# Tuning a minibinder against an HTH gntR-type domain-containing protein

Target sequence: MSFTAKLPSRTNYVDEVYKVLLDAISDGSLAPGTRITQEEVAEQLDVSRSPVIQALRQLKTDGLVQDAPGRGVLIAPLDPQTIGHVYKIRGVLDELAAGLAAERWARIDPELIRKGREISLGDDVRAMIDADMAFHRAVYQASGNPLIEDSSRMHWVHLRRVMGGVIQLHGMRRPIWDEHQAIADAIEAGDVAQARQLALQHTLNASENLLARLGLETAAP

Starting binder: MTLQEKLIEAAENGAGNFFKILEAYIKEVQEEGKKMSEKDREKYLDEMETVAFRAFFLYQAVIAERQ

Structure prediction before any mutation:
């Protein structure tokens, strides 16, 4: 017995629907607790239901929507403990990626860091997030292990919601790009131990800054 | 009411316009920061980021309780 599959010539809007919904969730146009249905999304975007169903399933897997009684899904509220968990996982993944990239004597595009520093001096918060994500994606790709980027994708989805307007007032500024440069330098020098240490510490610094802001309220007697 | 006070109130009430108020707050903070020395701006932005961060998660918690 064999399975014969004909790969369809169908248009694949799944990624486009996902991106539109992710952007709306991240900027608050689709606020937590809002109910949406596949019918409403398909009508609004002028697409069939099939790519919408798939995009909503991916959003649910990524924790951005959740089941609701009745039809449709609810936009999930963001739990601050989830952010703490995300940073712990990123720490390990980023450390591994930097070490593997250094073993390969990889080069991180210096234009990424130059542009990131320039963006950090302005007011475009979305560009700051995109620049930070681009640097880390470059390190993941330089590792030669594509599963690292795949494994980190869901976590970056959650960080985008928080980073988008709140964290970028201070924490995405010039010192973070000095840390990025140091990581890139260690990778290009083939210094595995230093690349791992700098990448882990970079993520721990970000985590500690976020937890300190929350911990001041939760740790108080 | 200041935008900061509106932001905190919107978070406490789980208001449907919370994210619009947050956007306005962030813009106001960025514009005010440009008027300051580098040292004063750093302190100001850090304090205002903490306010926004706490309001954001307060809002999330209020919504979670409704669900």
């Amino acid at each position: 017995m064999s399975f014969t599959a004909k790969l369809p010539s169908r248009t694949n809007y799944v990624d486009e629907v996902y991106k539109v919904l992710l952007d709306a969730i991240s900027d608050g146009s689709l606020a937590p607790g809002t109910r949406i249905t596949q019918e409403e999304v398909a009508e609004q975007l002028d697409v069939s239901r099939s790519p919408v169903i798939q995009a909503l399933r991916q959003l649910k897997t990524d924790g951005l929507v959740q089941d609701a009684p009745g039809r449709g899904v609810l936009i999930a509220p963001l739990d601050p403990q989830t952010i703490g968990h995300v940073y712990k996982i990123r720490g390990v993944l980023d450390e591994l990626a930097a070490g593997l990239a250094a073993e390969r004597w990889a080069r991180i595009d210096p234009e990424l860091i130059r542009k990131g520093r320039e963006i950090s001096l302005g007011d475009d918060v979305r560009a700051m997030i995109d620049a930070d994500m681009a640097f880390h994606r470059a390190v993941y790709q330089a590792s030669g292990n594509p599963l690292i980027e795949d494994s980190s994708r869901m976590h970056w989805v959650h960080l985008r919601r928080v980073m988008g307007g709140v964290i970028q007032l201070h924490g995405m500024r010039r010192p973070i790009w000095d840390e990025h440069q140091a990581i890139a330098d260690a990778i290009e020098a083939g210094d595995v131990a230093q690349a791992r240490q700098l990448a882990l510490q970079h993520t721990l610094n970000a985590s500690e800054n976020l937890l300190a802001r929350l911990g001041l309220e939760t740790a108080a007697p | 009411m200041t935008l900061q006070e509106k932001l905190i109130e919107a978070a406490e009430n789980g208001a449907g316009n919370f994210f619009k108020i947050l956007e306005a707050y962030i813009k106001e903070v960025q514009e005010e920061g440009k008027k300051m020395s580098e040292k004063d701006r750093e302190k100001y932005l850090d304090e205002m980021e903490t306010v926004a961060f706490r309001a954001f998660f307060l809002y999330q918690a209020v919504i979670a309780e409704r669900q």

All structures and binding outcomes described here are predicted, and none has been measured.

## The helix faces and the tail

Round 1 tests Phe19Ile/Leu45Tyr. On the binder's helix 2, Phe19 rests against target Gly28 and Pro32, while Leu45 on helix 3 grazes target Leu169. The model finds this variant far less likely to bind, so the starting design remains the current lead. No reliable bound arrangement emerges, leaving no new contacts to explain the result or separate the two mutations.

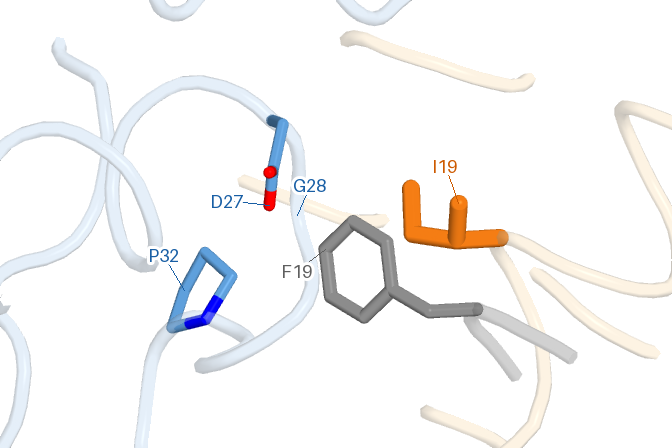
Phe19Ile beside target Asp27, Gly28 and Pro32, with the old side chain gray, the new one orange and target residues blue. Here and below, any dashes link polar atoms that lie close in one sampled model; the text counts only contacts that most of the models share.

Round 2 makes Phe53Leu on helix 3, where the ring contacts target Val166, Ile167, Leu210, Arg213 and Leu214. The variant is more likely to bind, by the model, and becomes the current lead. Leucine touches the same residues, so the contacts alone do not explain the gain. A smaller hydrophobic side chain may fit this patch more comfortably.

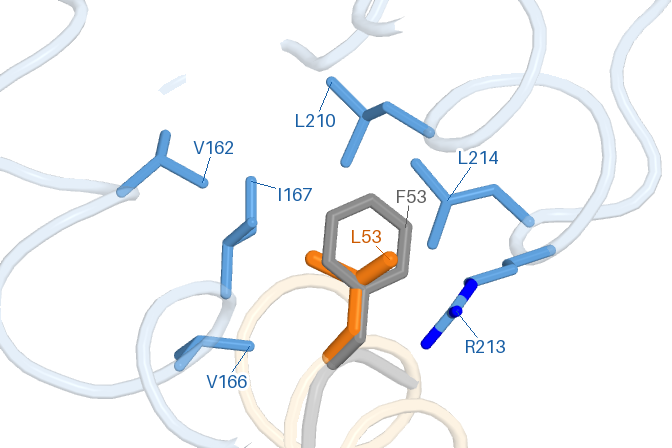
Phe53Leu among target Val166, Ile167, Leu210, Arg213 and Leu214.

Round 3 brings Gln67Leu to the binder's tail, where glutamine hydrogen-bonds to target Gln66 and leans on target Leu74. Predicted binding becomes more likely, and the mutation is kept. Leucine gives up the hydrogen bond and meets target Gly33, Leu74 and Pro77. Covering this nonpolar surface is probably worth more than a bond for which water can compete.

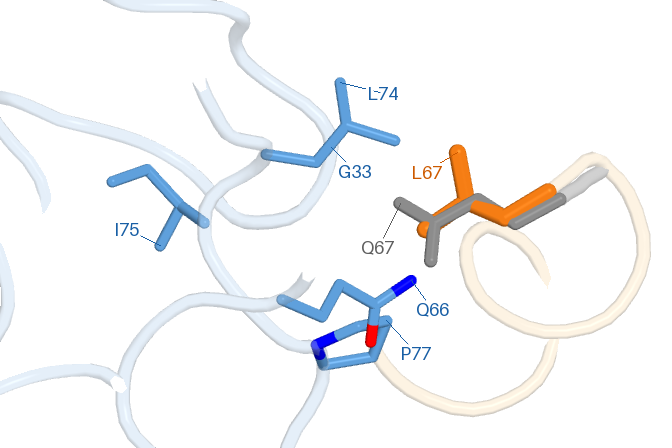
Gln67Leu near target Gly33, Gln66, Leu74 and Pro77.

## Along helix 3

Round 4 combines Asp46Gln/Met48Glu. Binder Asp46 forms a salt bridge with target Arg213, and binder Met48 only brushes target Leu169. The model rates the variant about as likely to bind as the current lead, which stays. Gln46 now lies against target His170, Glu48 remains peripheral, and binder Glu49 gains hydrogen bonds to the target backbone at Leu169 and His170. These may offset the lost salt bridge.

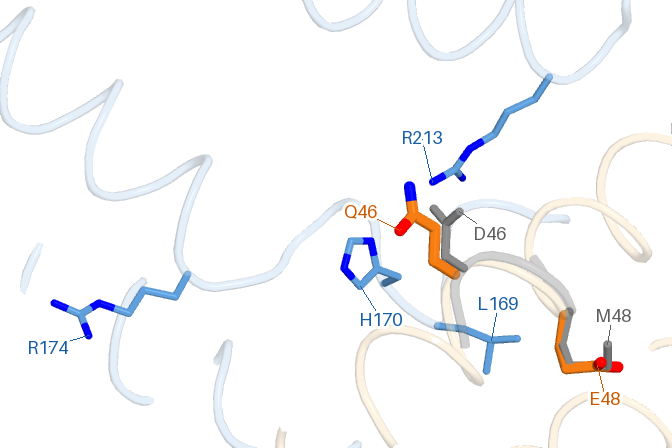
Asp46Gln/Met48Glu with target Leu169, His170, Arg174 and Arg213.

In round 5, Phe56Ser replaces a ring seated against target Leu78, Val162 and Val166. Binding is far less likely in the model, and Phe56 is retained. Serine makes no lasting contact, and binder Ile26 and Val29 also lose hold of target Leu169. A small polar group presumably cannot fill the hydrophobic space the ring occupied.

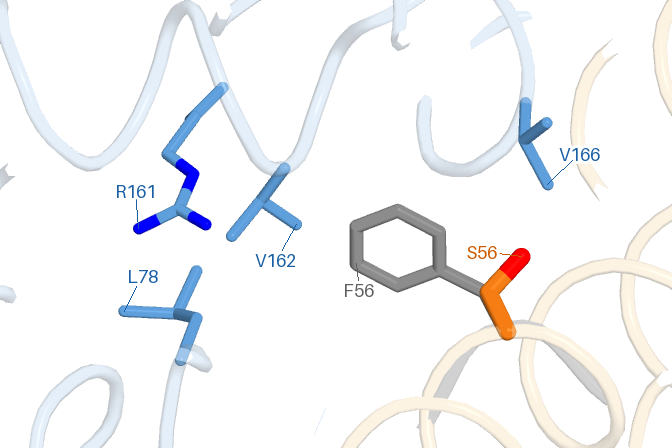
Phe56Ser facing target Leu78, Arg161, Val162 and Val166.

Round 6 tries Glu42Asp/Phe57Trp. Glu42 skims target His170, while Phe57 nestles among target Leu78, Pro80, Ile83, Val162 and Leu214. The model judges the pair less likely to bind, and it is dropped. Tryptophan reaches target Leu210 and Leu211 but leaves Val162, Asp42 has no stable partner, and binder Lys34 loses its salt bridge to target Asp123. The larger ring may fit awkwardly, though neither mutation is tested alone.

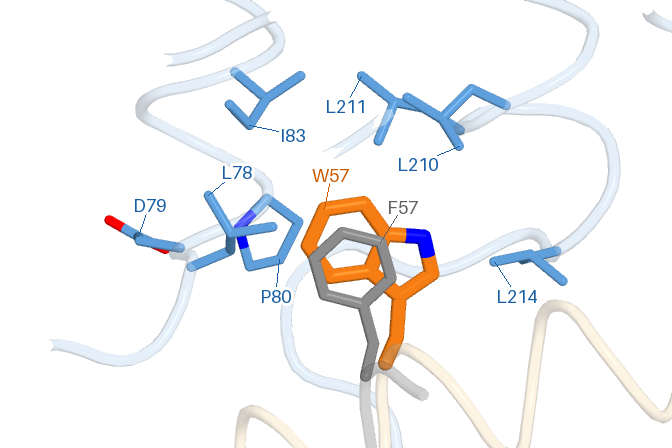
Phe57Trp among target Leu78, Pro80, Ile83, Leu210, Leu211 and Leu214.

Round 7, Phe19Ser/Phe57Tyr, changes the same ring together with Phe19, which in the current lead covers target Gly28, Ala31 and Pro32. This variant is predicted to be far less likely to bind and is set aside. Ser19 touches target Gly28 and hydrogen-bonds to the backbone of target Asp27, while Tyr57 keeps only target Pro80 and Leu214. Both sites gain a hydroxyl and lose nonpolar packing, so either could be responsible.

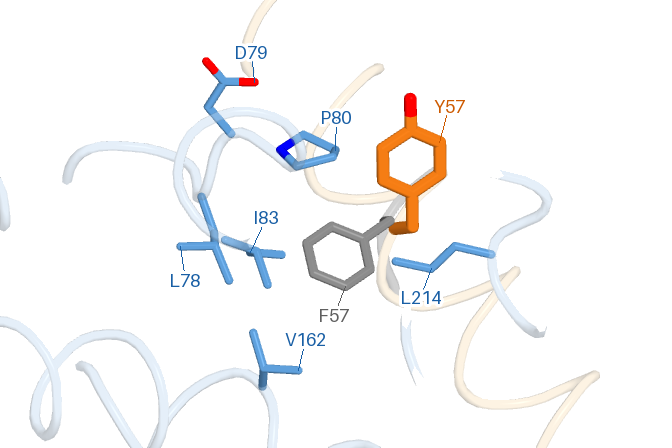
Phe57Tyr with target Leu78, Pro80, Ile83, Val162 and Leu214.

Round 8 makes Ile63Met, late in helix 3, where isoleucine sits against target Pro32. The modelled likelihood of binding falls, so Ile63 stays. Methionine touches the same proline, and the contacts offer no explanation. Its more flexible chain may cost more to hold in place.

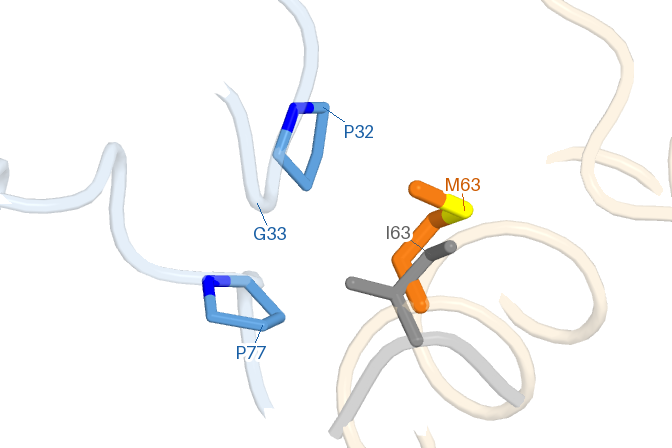
Ile63Met beside target Pro32, Gly33 and Pro77.

## Across helices 2 and 3

Round 9 pairs Glu23Lys/Gln60Asn. Glu23 on helix 2 has no consistent target contact, while Gln60 on helix 3 touches target Leu78 and hydrogen-bonds to its backbone. By the model, the pair is more likely to bind, and both mutations join the current lead. Lys23 hydrogen-bonds to the backbone of target Asp27. The shorter Asn60 preserves both interactions with target Leu78 and also meets target Pro77. Either added contact could account for the gain.

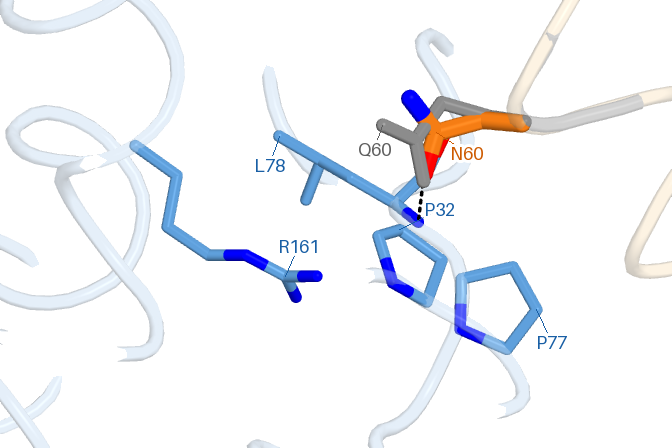
Gln60Asn near target Pro32, Pro77, Leu78 and Arg161.

Round 10 tests Gln30Met on helix 2, where glutamine lightly touches target Asp123, Gln168 and Leu169. The predicted chance of binding is essentially unchanged, and the current lead stands. Methionine settles against target Asp123 while binder Ile26 loses target Leu169, perhaps an even trade.

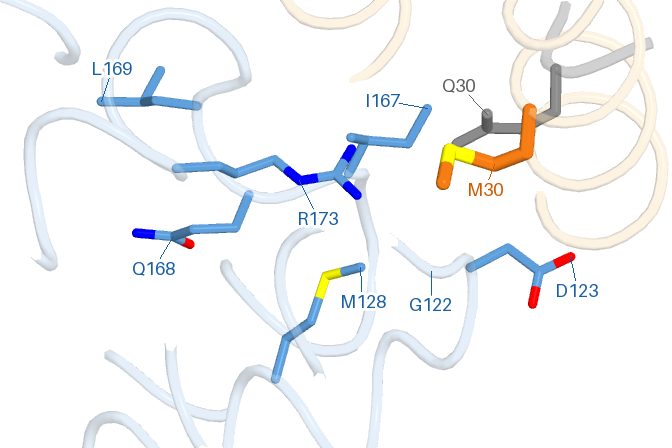
Gln30Met with target Asp123, Gln168 and Leu169.

Round 11 introduces Phe19Glu/Glu49Phe. Phe19 covers target Gly28, Ala31 and Pro32, and Glu49 on helix 3 lies along target Leu169 and His170, hydrogen-bonding to the latter's backbone. The model makes binding far less likely, and neither mutation is kept. Glu19 retains only target Gly28, Phe49 keeps its neighbours but cannot make the hydrogen bond, and binder Leu22, Ile26 and Val29 lose contacts. Charge on a nonpolar patch and the missing bond are both plausible causes.

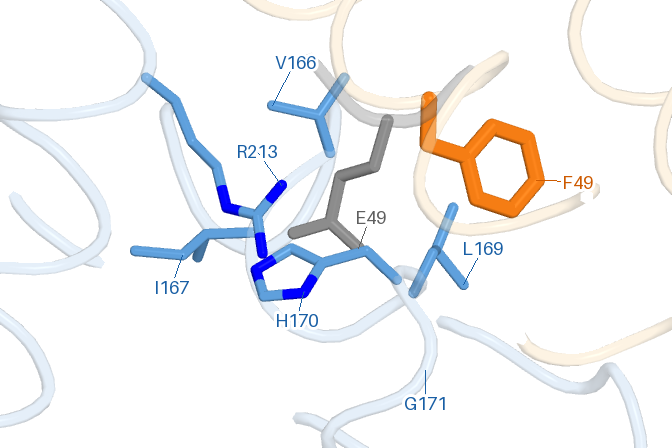
Glu49Phe beside target Val166, Leu169, His170 and Arg213.

In round 12, Leu22Ile alters a helix 2 residue that rests on target Gly165. The variant comes out far less likely to bind in the model, so leucine remains. Isoleucine only grazes target Gly165 and Val166. Binder Phe19 also loses target Ala31 and Pro32, and binder Lys34 loses its salt bridge to target Asp123. The two isomers are equal in size, but branching next to the backbone may change how the helix sits.

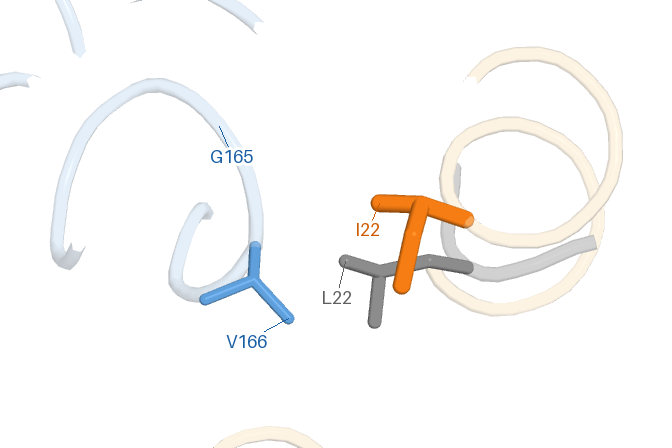
Leu22Ile opposite target Gly165 and Val166.

Round 13 tests Glu49Tyr/Phe57Arg, replacing the glutamate bonded to target His170 and the ring in the pocket around target Ile83. Binding is predicted to be far less likely, and the current lead holds. Tyr49 contacts target Gln168 and Leu169 without the old hydrogen bond. Arg57 bonds to the target backbone at Leu214 and Gly215 and touches target Leu214 and Leu216, abandoning most of the pocket. That hydrophobic site probably suits a charge poorly, although Tyr49 may contribute.

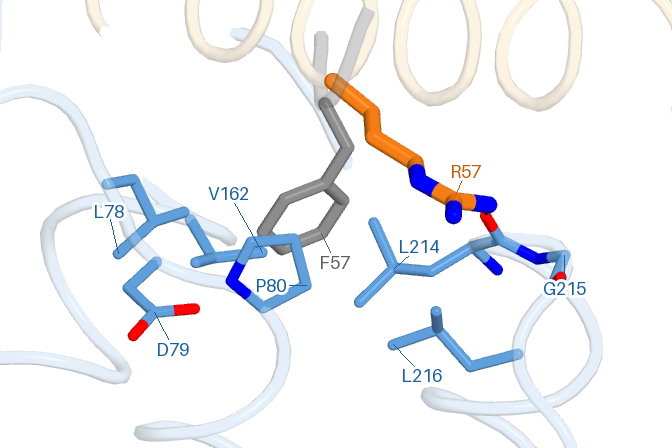
Phe57Arg with target Leu78, Pro80, Val162, Leu214, Gly215 and Leu216.

## The ends of helix 3

Round 14 makes Asn60Lys/Leu67Gln. Asn60 touches target Pro77 and Leu78 and bonds to the latter's backbone, while Leu67 covers target Leu74 and Pro77. The model considers this pair far less likely to bind, and it is discarded. Lys60 still touches target Leu78 but bonds to the backbone of target Arg161, and Gln67 bonds to target Thr34. The whole binder shifts, carrying its Phe19 over to target Val125 and Gly164. Round 3 suggests that losing Leu67 is part of the cost, and the long lysine may add to it.

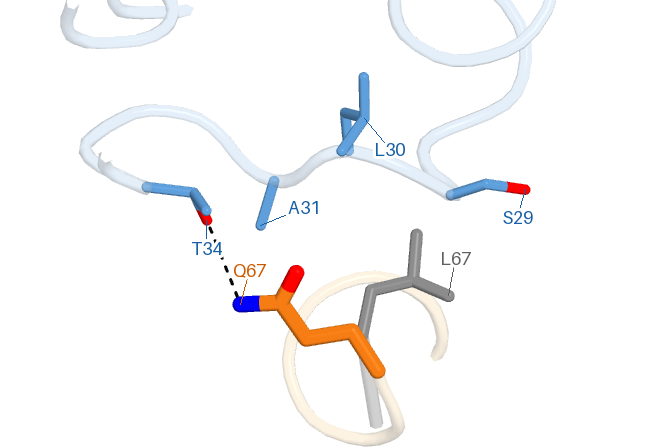
Leu67Gln near target Ser29, Leu30, Ala31 and Thr34, with the old binder laid onto the new pose.

Round 15 tries Glu42Gln, early in helix 3, where glutamate just reaches target His170. By the model, binding is about as likely as before, so Glu42 stays. Glutamine makes the same glancing contact, and binder Asp46 loses a backbone hydrogen bond with target Arg213. Charge at position 42 appears to matter little.

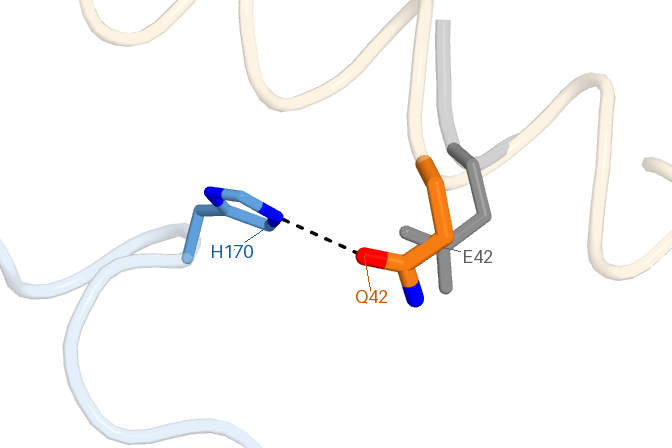
Glu42Gln beside target His170.

## The interface as a whole

The best design of the series carries Glu23Lys/Phe53Leu/Gln60Asn/Gln67Leu and is, by the model, far more likely to bind than the start, with a confidently predicted interface.

Final binder: MTLQEKLIEAAENGAGNFFKILKAYIKEVQEEGKKMSEKDREKYLDEMETVALRAFFLYNAVIAERL

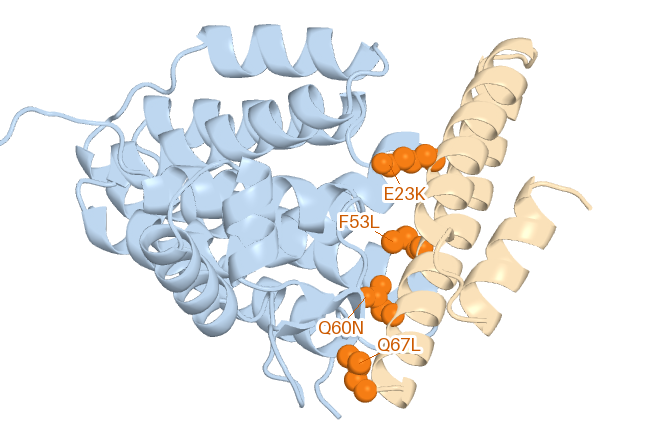
The final complex, with the target pale blue, the binder pale orange and side chains that differ from the start as orange spheres.

The predictions favor a hydrophobic centre on helix 3: Leu53 against target Val166, Leu210 and Leu214, and Phe56 and Phe57 around target Leu78 and Val162. Further along, they favor Ile63 on target Pro32 and Leu67 on target Leu74 and Pro77. On helix 2 they favor Leu22 over target Gly165 and probably Phe19 over target Gly28, Ala31 and Pro32, though Phe19 is only ever changed alongside another residue.

The favored polar side chains reach the target's backbone: binder Lys23 to target Asp27, Glu49 to target His170, and Asn60 to target Leu78. The evidence for each comes from paired mutations. Binder positions 30, 42, 46 and 48 tolerate some change.

The predictions argue against a small polar residue at binder position 56 and, less directly, against polar residues at 19, aromatics at 49, larger or more polar residues at 57, and lysine at 60. Even Leu22Ile and Ile63Met are disfavored, which suggests that this target needs a side chain's shape to fit as well as its chemistry.